Researcher: The target is a META domain protein from Rhodobacterales, possibly one domain of it: MLRATFLLALGLSACQPDETISGYAGTDREWRLVEAVGQPITQRITLTFPEEGEIAGHAPCNAYTARQTLPYPWFKIEGLAATRAACPELELEGTYFAMLMSMSLSEVAGDTLILSNEAGMQLVYRAAPD

The starting nanobody, numbered sequentially like the target, is: QVQLQESGGGLVMTGGSLRLSCAVSGRYTHTQWLAWFRQAPGKEREFVSGMKLEDKPVYSADSVKDRFTISRDKTKNTVYLQMNSLKPEDTAVYYCAAKWHGDYLNLGYYVEAGYWGQGTQVTVSS

Predicted starting complex, target first:
Amino acid sequence: MLRATFLLALGLSACQPDETISGYAGTDREWRLVEAVGQPITQRITLTFPEEGEIAGHAPCNAYTARQTLPYPWFKIEGLAATRAACPELELEGTYFAMLMSMSLSEVAGDTLILSNEAGMQLVYRAAPD
Amino acid sequence: QVQLQESGGGLVMTGGSLRLSCAVSGRYTHTQWLAWFRQAPGKEREFVSGMKLEDKPVYSADSVKDRFTISRDKTKNTVYLQMNSLKPEDTAVYYCAAKWHGDYLNLGYYVEAGYWGQGTQVTVSS
């Protein structure tokens, strides 16, 4: 009875593939921002997809979370929440959050992830080394 | 490039039905994802329903999943949105959207902008 229950539990979760960005980008990878709107970014800014429908990362000053439930390649974050640490780079952080909230498309190819919008703005991320 | 043209919008009573069409032309053989979005006055554009070109399972926003169905006629290169049990809250401009798979490895080509139609107005009266 318990052995059959194990197989049925996997069926409930495994019957629906993750078609959101986390299913394409991977839930175990950290994506580091390397370019925003054509400008190189040297500050550590990260984006992760810890589980289906979820976004997390680190901006220059604060950790952040959000939801993203659209099917790939469509993209829209909702419910952005961040910690409230102050640091010298709060202006860059605010700009990053504004750009991230404006993104409407995502694309993953190997170790490159790109978010873009209809205004032609792009956020380019690279996967952290394994 | 890909061109999208929506049609079939109009005025309909609460509880009624409407079918939107989106004619896809140009280099549609590269289009991998199709979707409908909508935008009500004063609101942000929101996802309604989407599908992959190869007739994979469709996805719909929770607010419409029991009432709206996306489909495609491969022979006409046309995407449809069947809207049933319409409510005043469904009043919006409806946009067809498409995205194609880029060649990231050979061209340094990371993202194509999505393709959007001009929209078709749907108005649901009480």

Modeller: Every structure and change in binding described here is predicted, not measured.

Researcher: The first replacement is W33I, in the binder's CDR1, where Trp33 packs against the target's Tyr72 and Pro73. Will it let the binder engage more strongly?

Modeller: No, far less strongly, the prediction says, and no reliable pose emerges. Isoleucine probably cannot match the flat aromatic face that tryptophan offers this target loop. The starting design remains the template, the best so far, on which the next step builds.

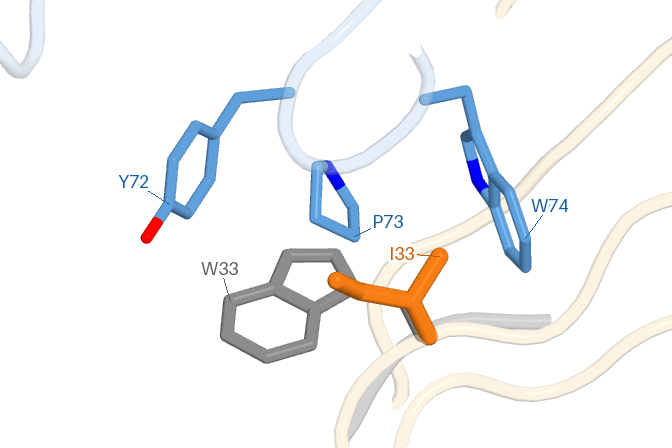
W33I overlaid on the earlier pose near Tyr72, Pro73 and Trp74, with the old side chain gray, the new one orange and target residues blue. The close-ups each come from a single predicted structure, whose polar contacts are dashed; the description keeps to bonds found in a majority of the models.

Researcher: Next come Y104L and E112L in CDR3. Tyr104 grazes the target's Glu107, and Glu112 has no lasting contact. What do they do to binding?

Modeller: They impair predicted binding severely, leaving no dependable pose. Such sparse contacts don't explain the loss. Either residue might support the loop's shape, but their effects cannot be separated.

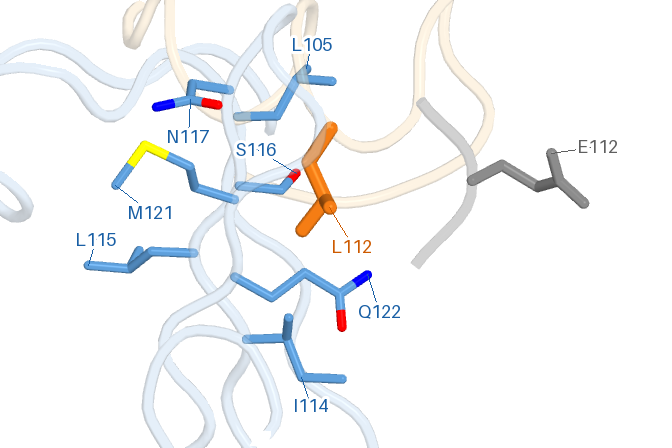
E112L overlaid on the earlier pose, near the target's Leu105, Ile114 and Ser116.

Researcher: In CDR3, Ala97 rests against the target's Trp74 and Tyr110 brushes its Ile114. Would swapping the template for the A97V, Y110H variant improve our hit?

Modeller: No, a large setback is predicted, with no convincing placement. Valine may crowd Trp74, though the histidine could equally be responsible.

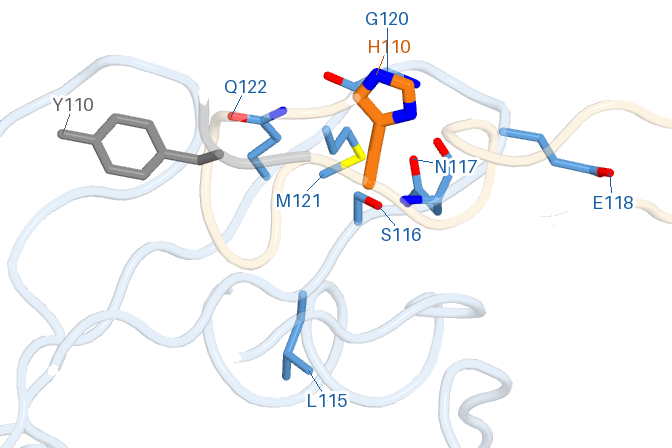
Y110H overlaid on the earlier pose, near the target's Ser116, Glu118 and Gln122.

Researcher: Will H101R with G102N strengthen engagement? In CDR3, His101 lightly touches the target's Glu107, and Gly102 makes a backbone hydrogen bond to it.

Modeller: Yes, predicted binding is stronger, and this becomes the template. Arg101 still only grazes Glu107, and Asn102 keeps the backbone bond. The binder's Leu105 gains packing on target Val108, and its Tyr109 on Ile114 and Val124, while its Lys52 loses a hydrogen bond to Tyr24. CDR3 may sit better against the target's strands, but neither replacement can take sole credit.

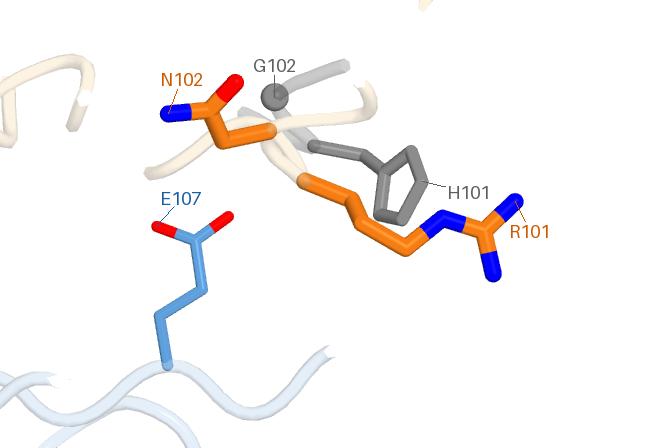
H101R and G102N beside the target's Glu107.

Researcher: What do R101H and G114L do together? The binder's Arg101 skims target Glu107, and its Gly114, late in CDR3, skims target Leu105.

Modeller: They sharply impair computed binding, and the pose becomes uncertain. The starting design accommodates His101, so I suspect leucine's bulk at 114, although this step doesn't isolate it.

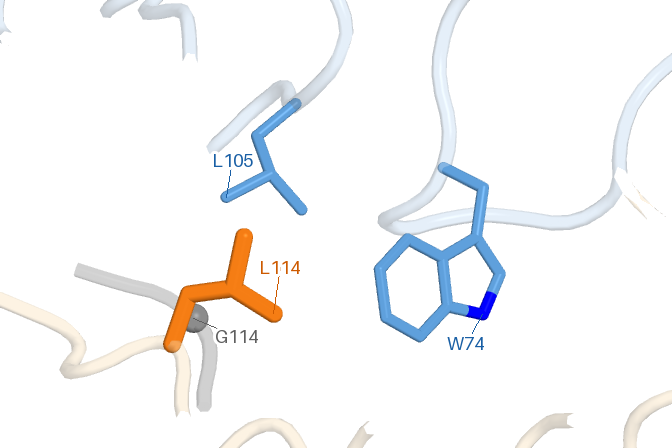
G114L near the target's Trp74 and Leu105.

Researcher: Would N102L with V111I improve our hit? The binder's Asn102 has its backbone bond to Glu107, and Val111 packs on the target's Ile114 and Gln122.

Modeller: No, it is a predicted setback. Leu102 loses the bond, and Ile111 holds no stable contact. The binder's Tyr110 picks up target Ile114, but its Lys99 slips off Trp74 and its Leu105 off Glu107 and Val108. Either replacement may be displacing the loop.

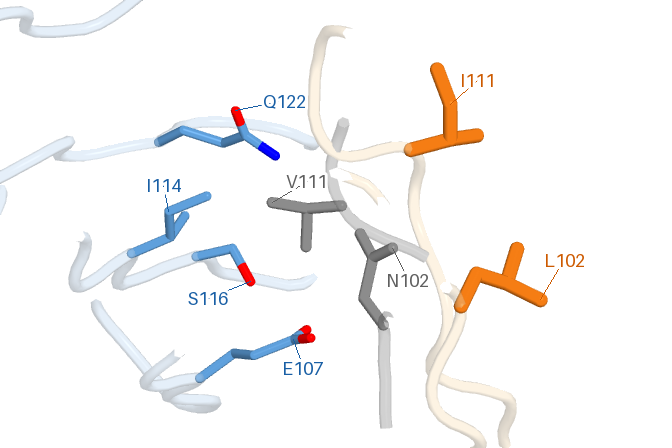
N102L and V111I with the target's Glu107, Ile114, Ser116 and Gln122.

Researcher: Will W33F with N102F give a firmer hold? The binder's Trp33 lies on target Tyr72 and Pro73, and its Asn102 bonds to Glu107.

Modeller: No, a weaker one is expected. Phe33 preserves the packing, consistent with that site suiting an aromatic ring. Phe102 loses the backbone bond, and the binder's Leu105 leaves target Glu107, Val108 and Ile114, although its Val111 gains Glu107. That points to position 102 without proving it.

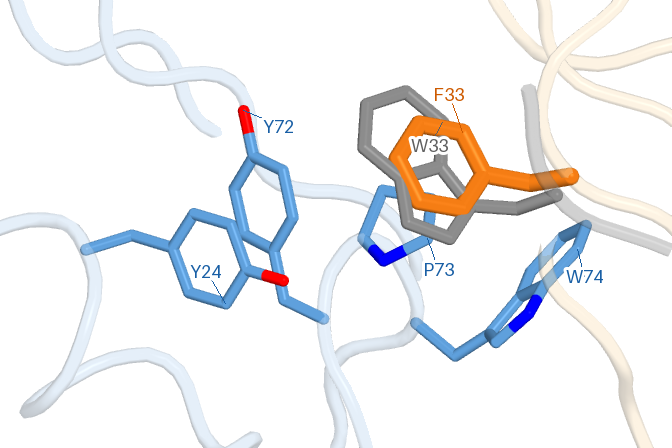
W33F near the target's Tyr24, Tyr72, Pro73 and Trp74.

Researcher: What do N102D and E112D do? Again the binder's Asn102 bonds to target Glu107, while its Glu112 has no persistent partner.

Modeller: They leave predicted binding about unchanged, so the template stays. Asp102 keeps the backbone bond, Asp112 grazes target Leu105, and the Lys52 bond to target Tyr24 returns. The binder's Leu105 and Tyr109 lose some packing. Aspartate, like asparagine and glycine, suits tight turns, which may matter more here than charge.

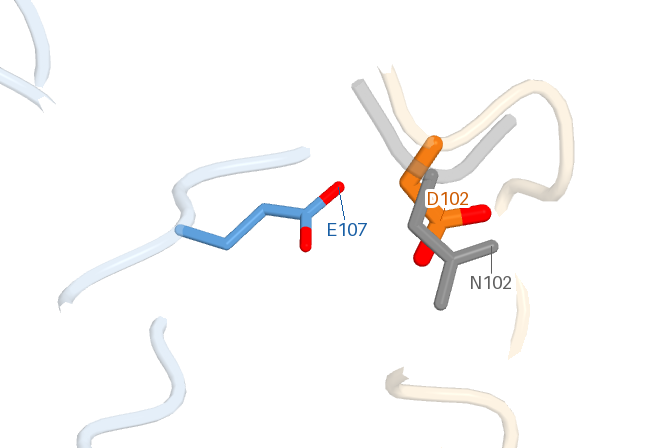
N102D beside the target's Glu107.

Researcher: The binder's Tyr109, in CDR3, packs on the target's Thr112, Ile114 and Val124. Would Y109F be an improvement?

Modeller: No, the model gives a major setback and no trustworthy pose. Only a hydroxyl is removed, so a polar group may matter here, but the packing contacts don't explain so large a loss.

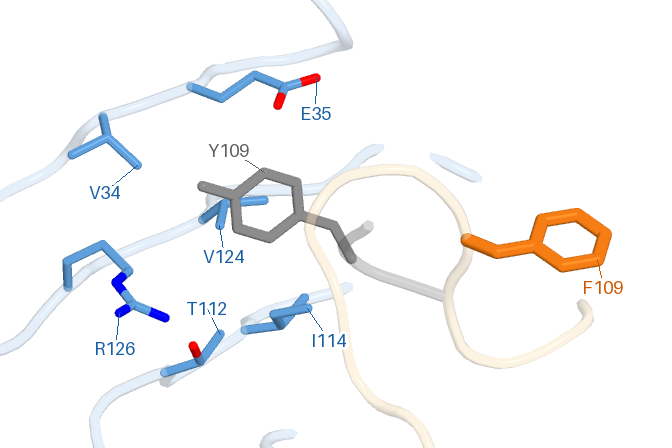
Y109F overlaid on the earlier pose, near the target's Thr112, Ile114, Val124 and Arg126.

Researcher: Will G114N help the binder engage? Its Gly114 just reaches the target's Leu105.

Modeller: No, predicted binding is far weaker, without a settled pose. With both a polar and a hydrophobic side chain faring badly here, the position probably needs glycine's smallness or backbone freedom.

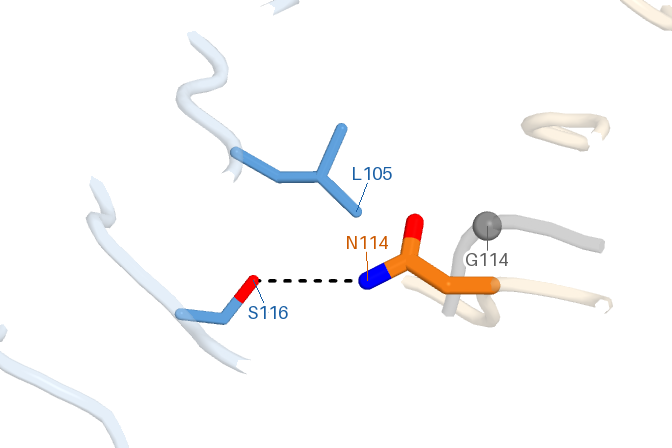
G114N near the target's Leu105 and Ser116.

Researcher: What about W33F with K99W? The binder's Trp33 covers target Tyr72 and Pro73. Its Lys99, in CDR3, packs on Pro73, Trp74 and Leu105 and forms a salt bridge with Glu107.

Modeller: They greatly impair modelled binding, and no credible pose remains. Phe33 keeps its packing in an earlier step, so the likelier cause is Trp99, which adds bulk and cannot form the salt bridge.

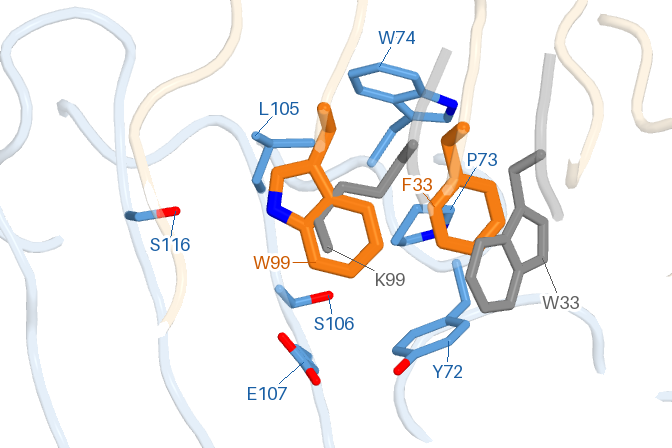
W33F and K99W among the target's Tyr72, Pro73, Trp74, Leu105 and Glu107.

Researcher: Would K99N alone improve the template, given that same packing and salt bridge from the binder's Lys99?

Modeller: No, it is a large predicted setback, with no reliable placement. Asparagine is short and neutral. Lysine seems to suit this site by laying its carbon chain along hydrophobic residues while bringing a positive charge to the target's Glu107.

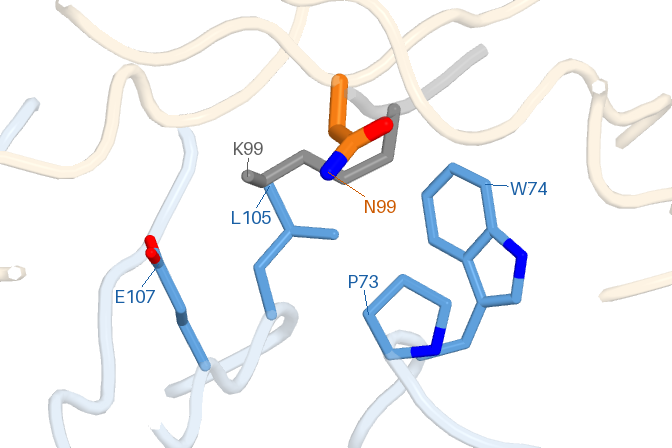
K99N with the target's Pro73, Trp74, Leu105 and Glu107.

Researcher: The binder's Arg101 makes only glancing contact with target Glu107. Will R101F strengthen engagement?

Modeller: No, it is predicted to bind far less strongly. Phe101 packs on Glu107 and the Lys52 bond to target Tyr24 reappears, but the binder's Asn102 loses its backbone bond, its Leu105 leaves Val108, and its Tyr109 leaves Ile114. A nonpolar ring against this acidic residue may unseat the rest of the loop.

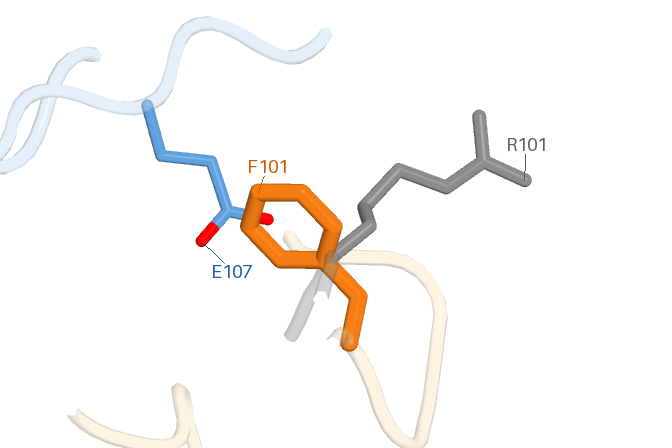
R101F beside the target's Glu107, with the old binder overlaid on the new pose.

Researcher: What does W100K do? Trp100, in CDR3, also has little more than a brush with the target's Glu107.

Modeller: It enhances predicted binding and becomes the template. Lys100 still hardly touches Glu107. The binder's Lys52 regains its bond to Tyr24, while its Tyr109 loses packing on Ile114 and its Trp116 a hydrogen bond to Glu118. These contacts don't explain the gain. Trading a large, little-used ring for a positive charge near an acidic residue may help.

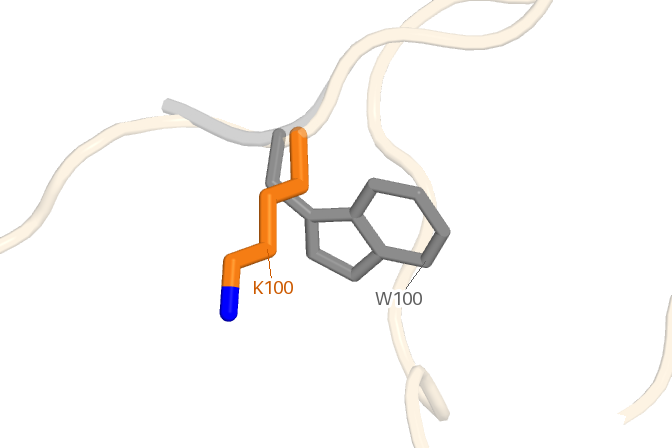
W100K, with no target residue close enough to be drawn.

Researcher: Would N102K improve our hit? The binder's Asn102 still has its backbone bond to target Glu107.

Modeller: No, a setback is expected. Lys102 packs on Glu107, but loses the bond and makes no salt bridge. As with leucine and phenylalanine, the likely problem is local backbone shape, which a favorable charge doesn't rescue.

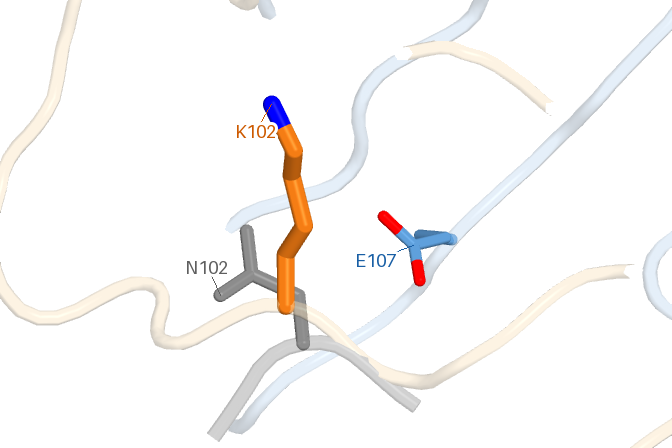
N102K beside the target's Glu107.

Researcher: The binder's Leu105, in CDR3, packs on the target's Glu107, Val108, Ala109 and Ile114. Will L105M make it engage more strongly?

Modeller: No, about as strongly in the prediction, so leucine stays. Met105 keeps no consistent contact, which suggests this packing contributes less than its extent implies.

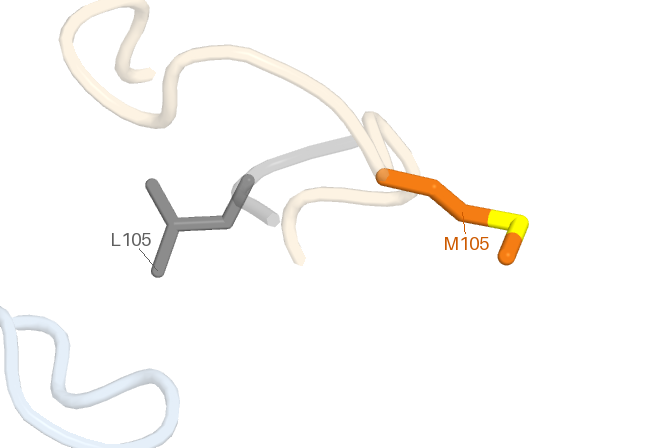
L105M, with the old binder overlaid on the new pose and no target residue near enough to draw.

Researcher: In this template, the binder's Tyr109 packs against and hydrogen-bonds to the target's Arg126. What does Y109N do?

Modeller: It leaves computed binding about the same, and the template stands. Asn109 keeps the bond to Arg126 and packs on target Val124, while the binder's Trp116 regains its bond to Glu118. Set beside phenylalanine, this suggests hydrogen bonding matters more than the ring, though the templates differ.

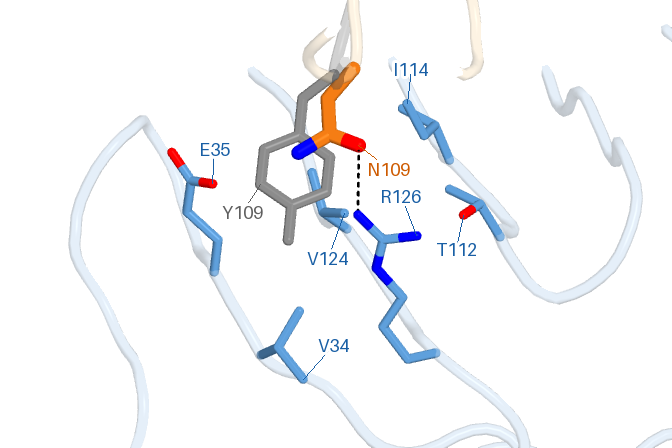
Y109N near the target's Thr112, Ile114, Val124 and Arg126.

Researcher: Which design is best overall?

Modeller: The one carrying W100K, H101R and G102N. It is predicted to bind far better than the start, with moderate confidence in its interface: QVQLQESGGGLVMTGGSLRLSCAVSGRYTHTQWLAWFRQAPGKEREFVSGMKLEDKPVYSADSVKDRFTISRDKTKNTVYLQMNSLKPEDTAVYYCAAKKRNDYLNLGYYVEAGYWGQGTQVTVSS

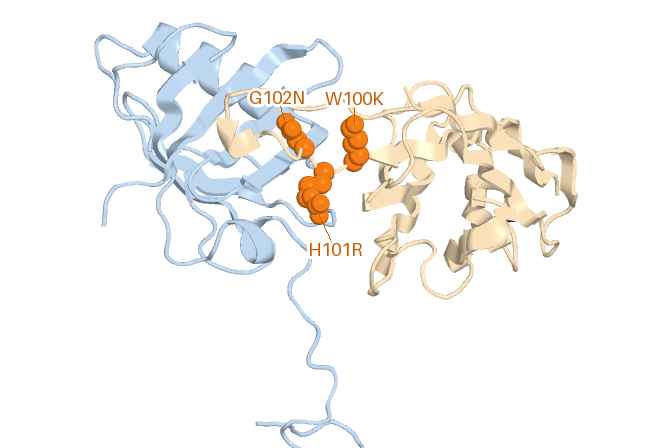
The whole final complex, with the target pale blue, the binder pale orange and side chains that differ from the start as orange spheres.

Researcher: What does this target want from a binder?

Modeller: The predictions favor covering the target's loop from Leu70 to Trp74, using an aromatic residue at binder position 33, alongside Ala35, Phe37, Phe47, Tyr59 and Ala97. The binder's Glu44, Arg45 and Lys52 form salt bridges with target Lys76, Glu118 and Glu19. Of these binder positions, only 33 and 97 are probed.

Around target Glu107, they favor a long, positive Lys99, basic residues at 100 and 101, and a turn-friendly residue such as asparagine at 102 that preserves the backbone bond. Further along the binder's CDR3, they favor a hydrogen-bonding side chain at 109 and glycine at 114, while 105 accepts leucine or methionine.

They disfavor isoleucine at 33, replacing Lys99 or Gly114, phenylalanine at 101 or 109, and large side chains at 102. Even residues that scarcely touch the target deserve care, since replacing them can shift predicted binding substantially.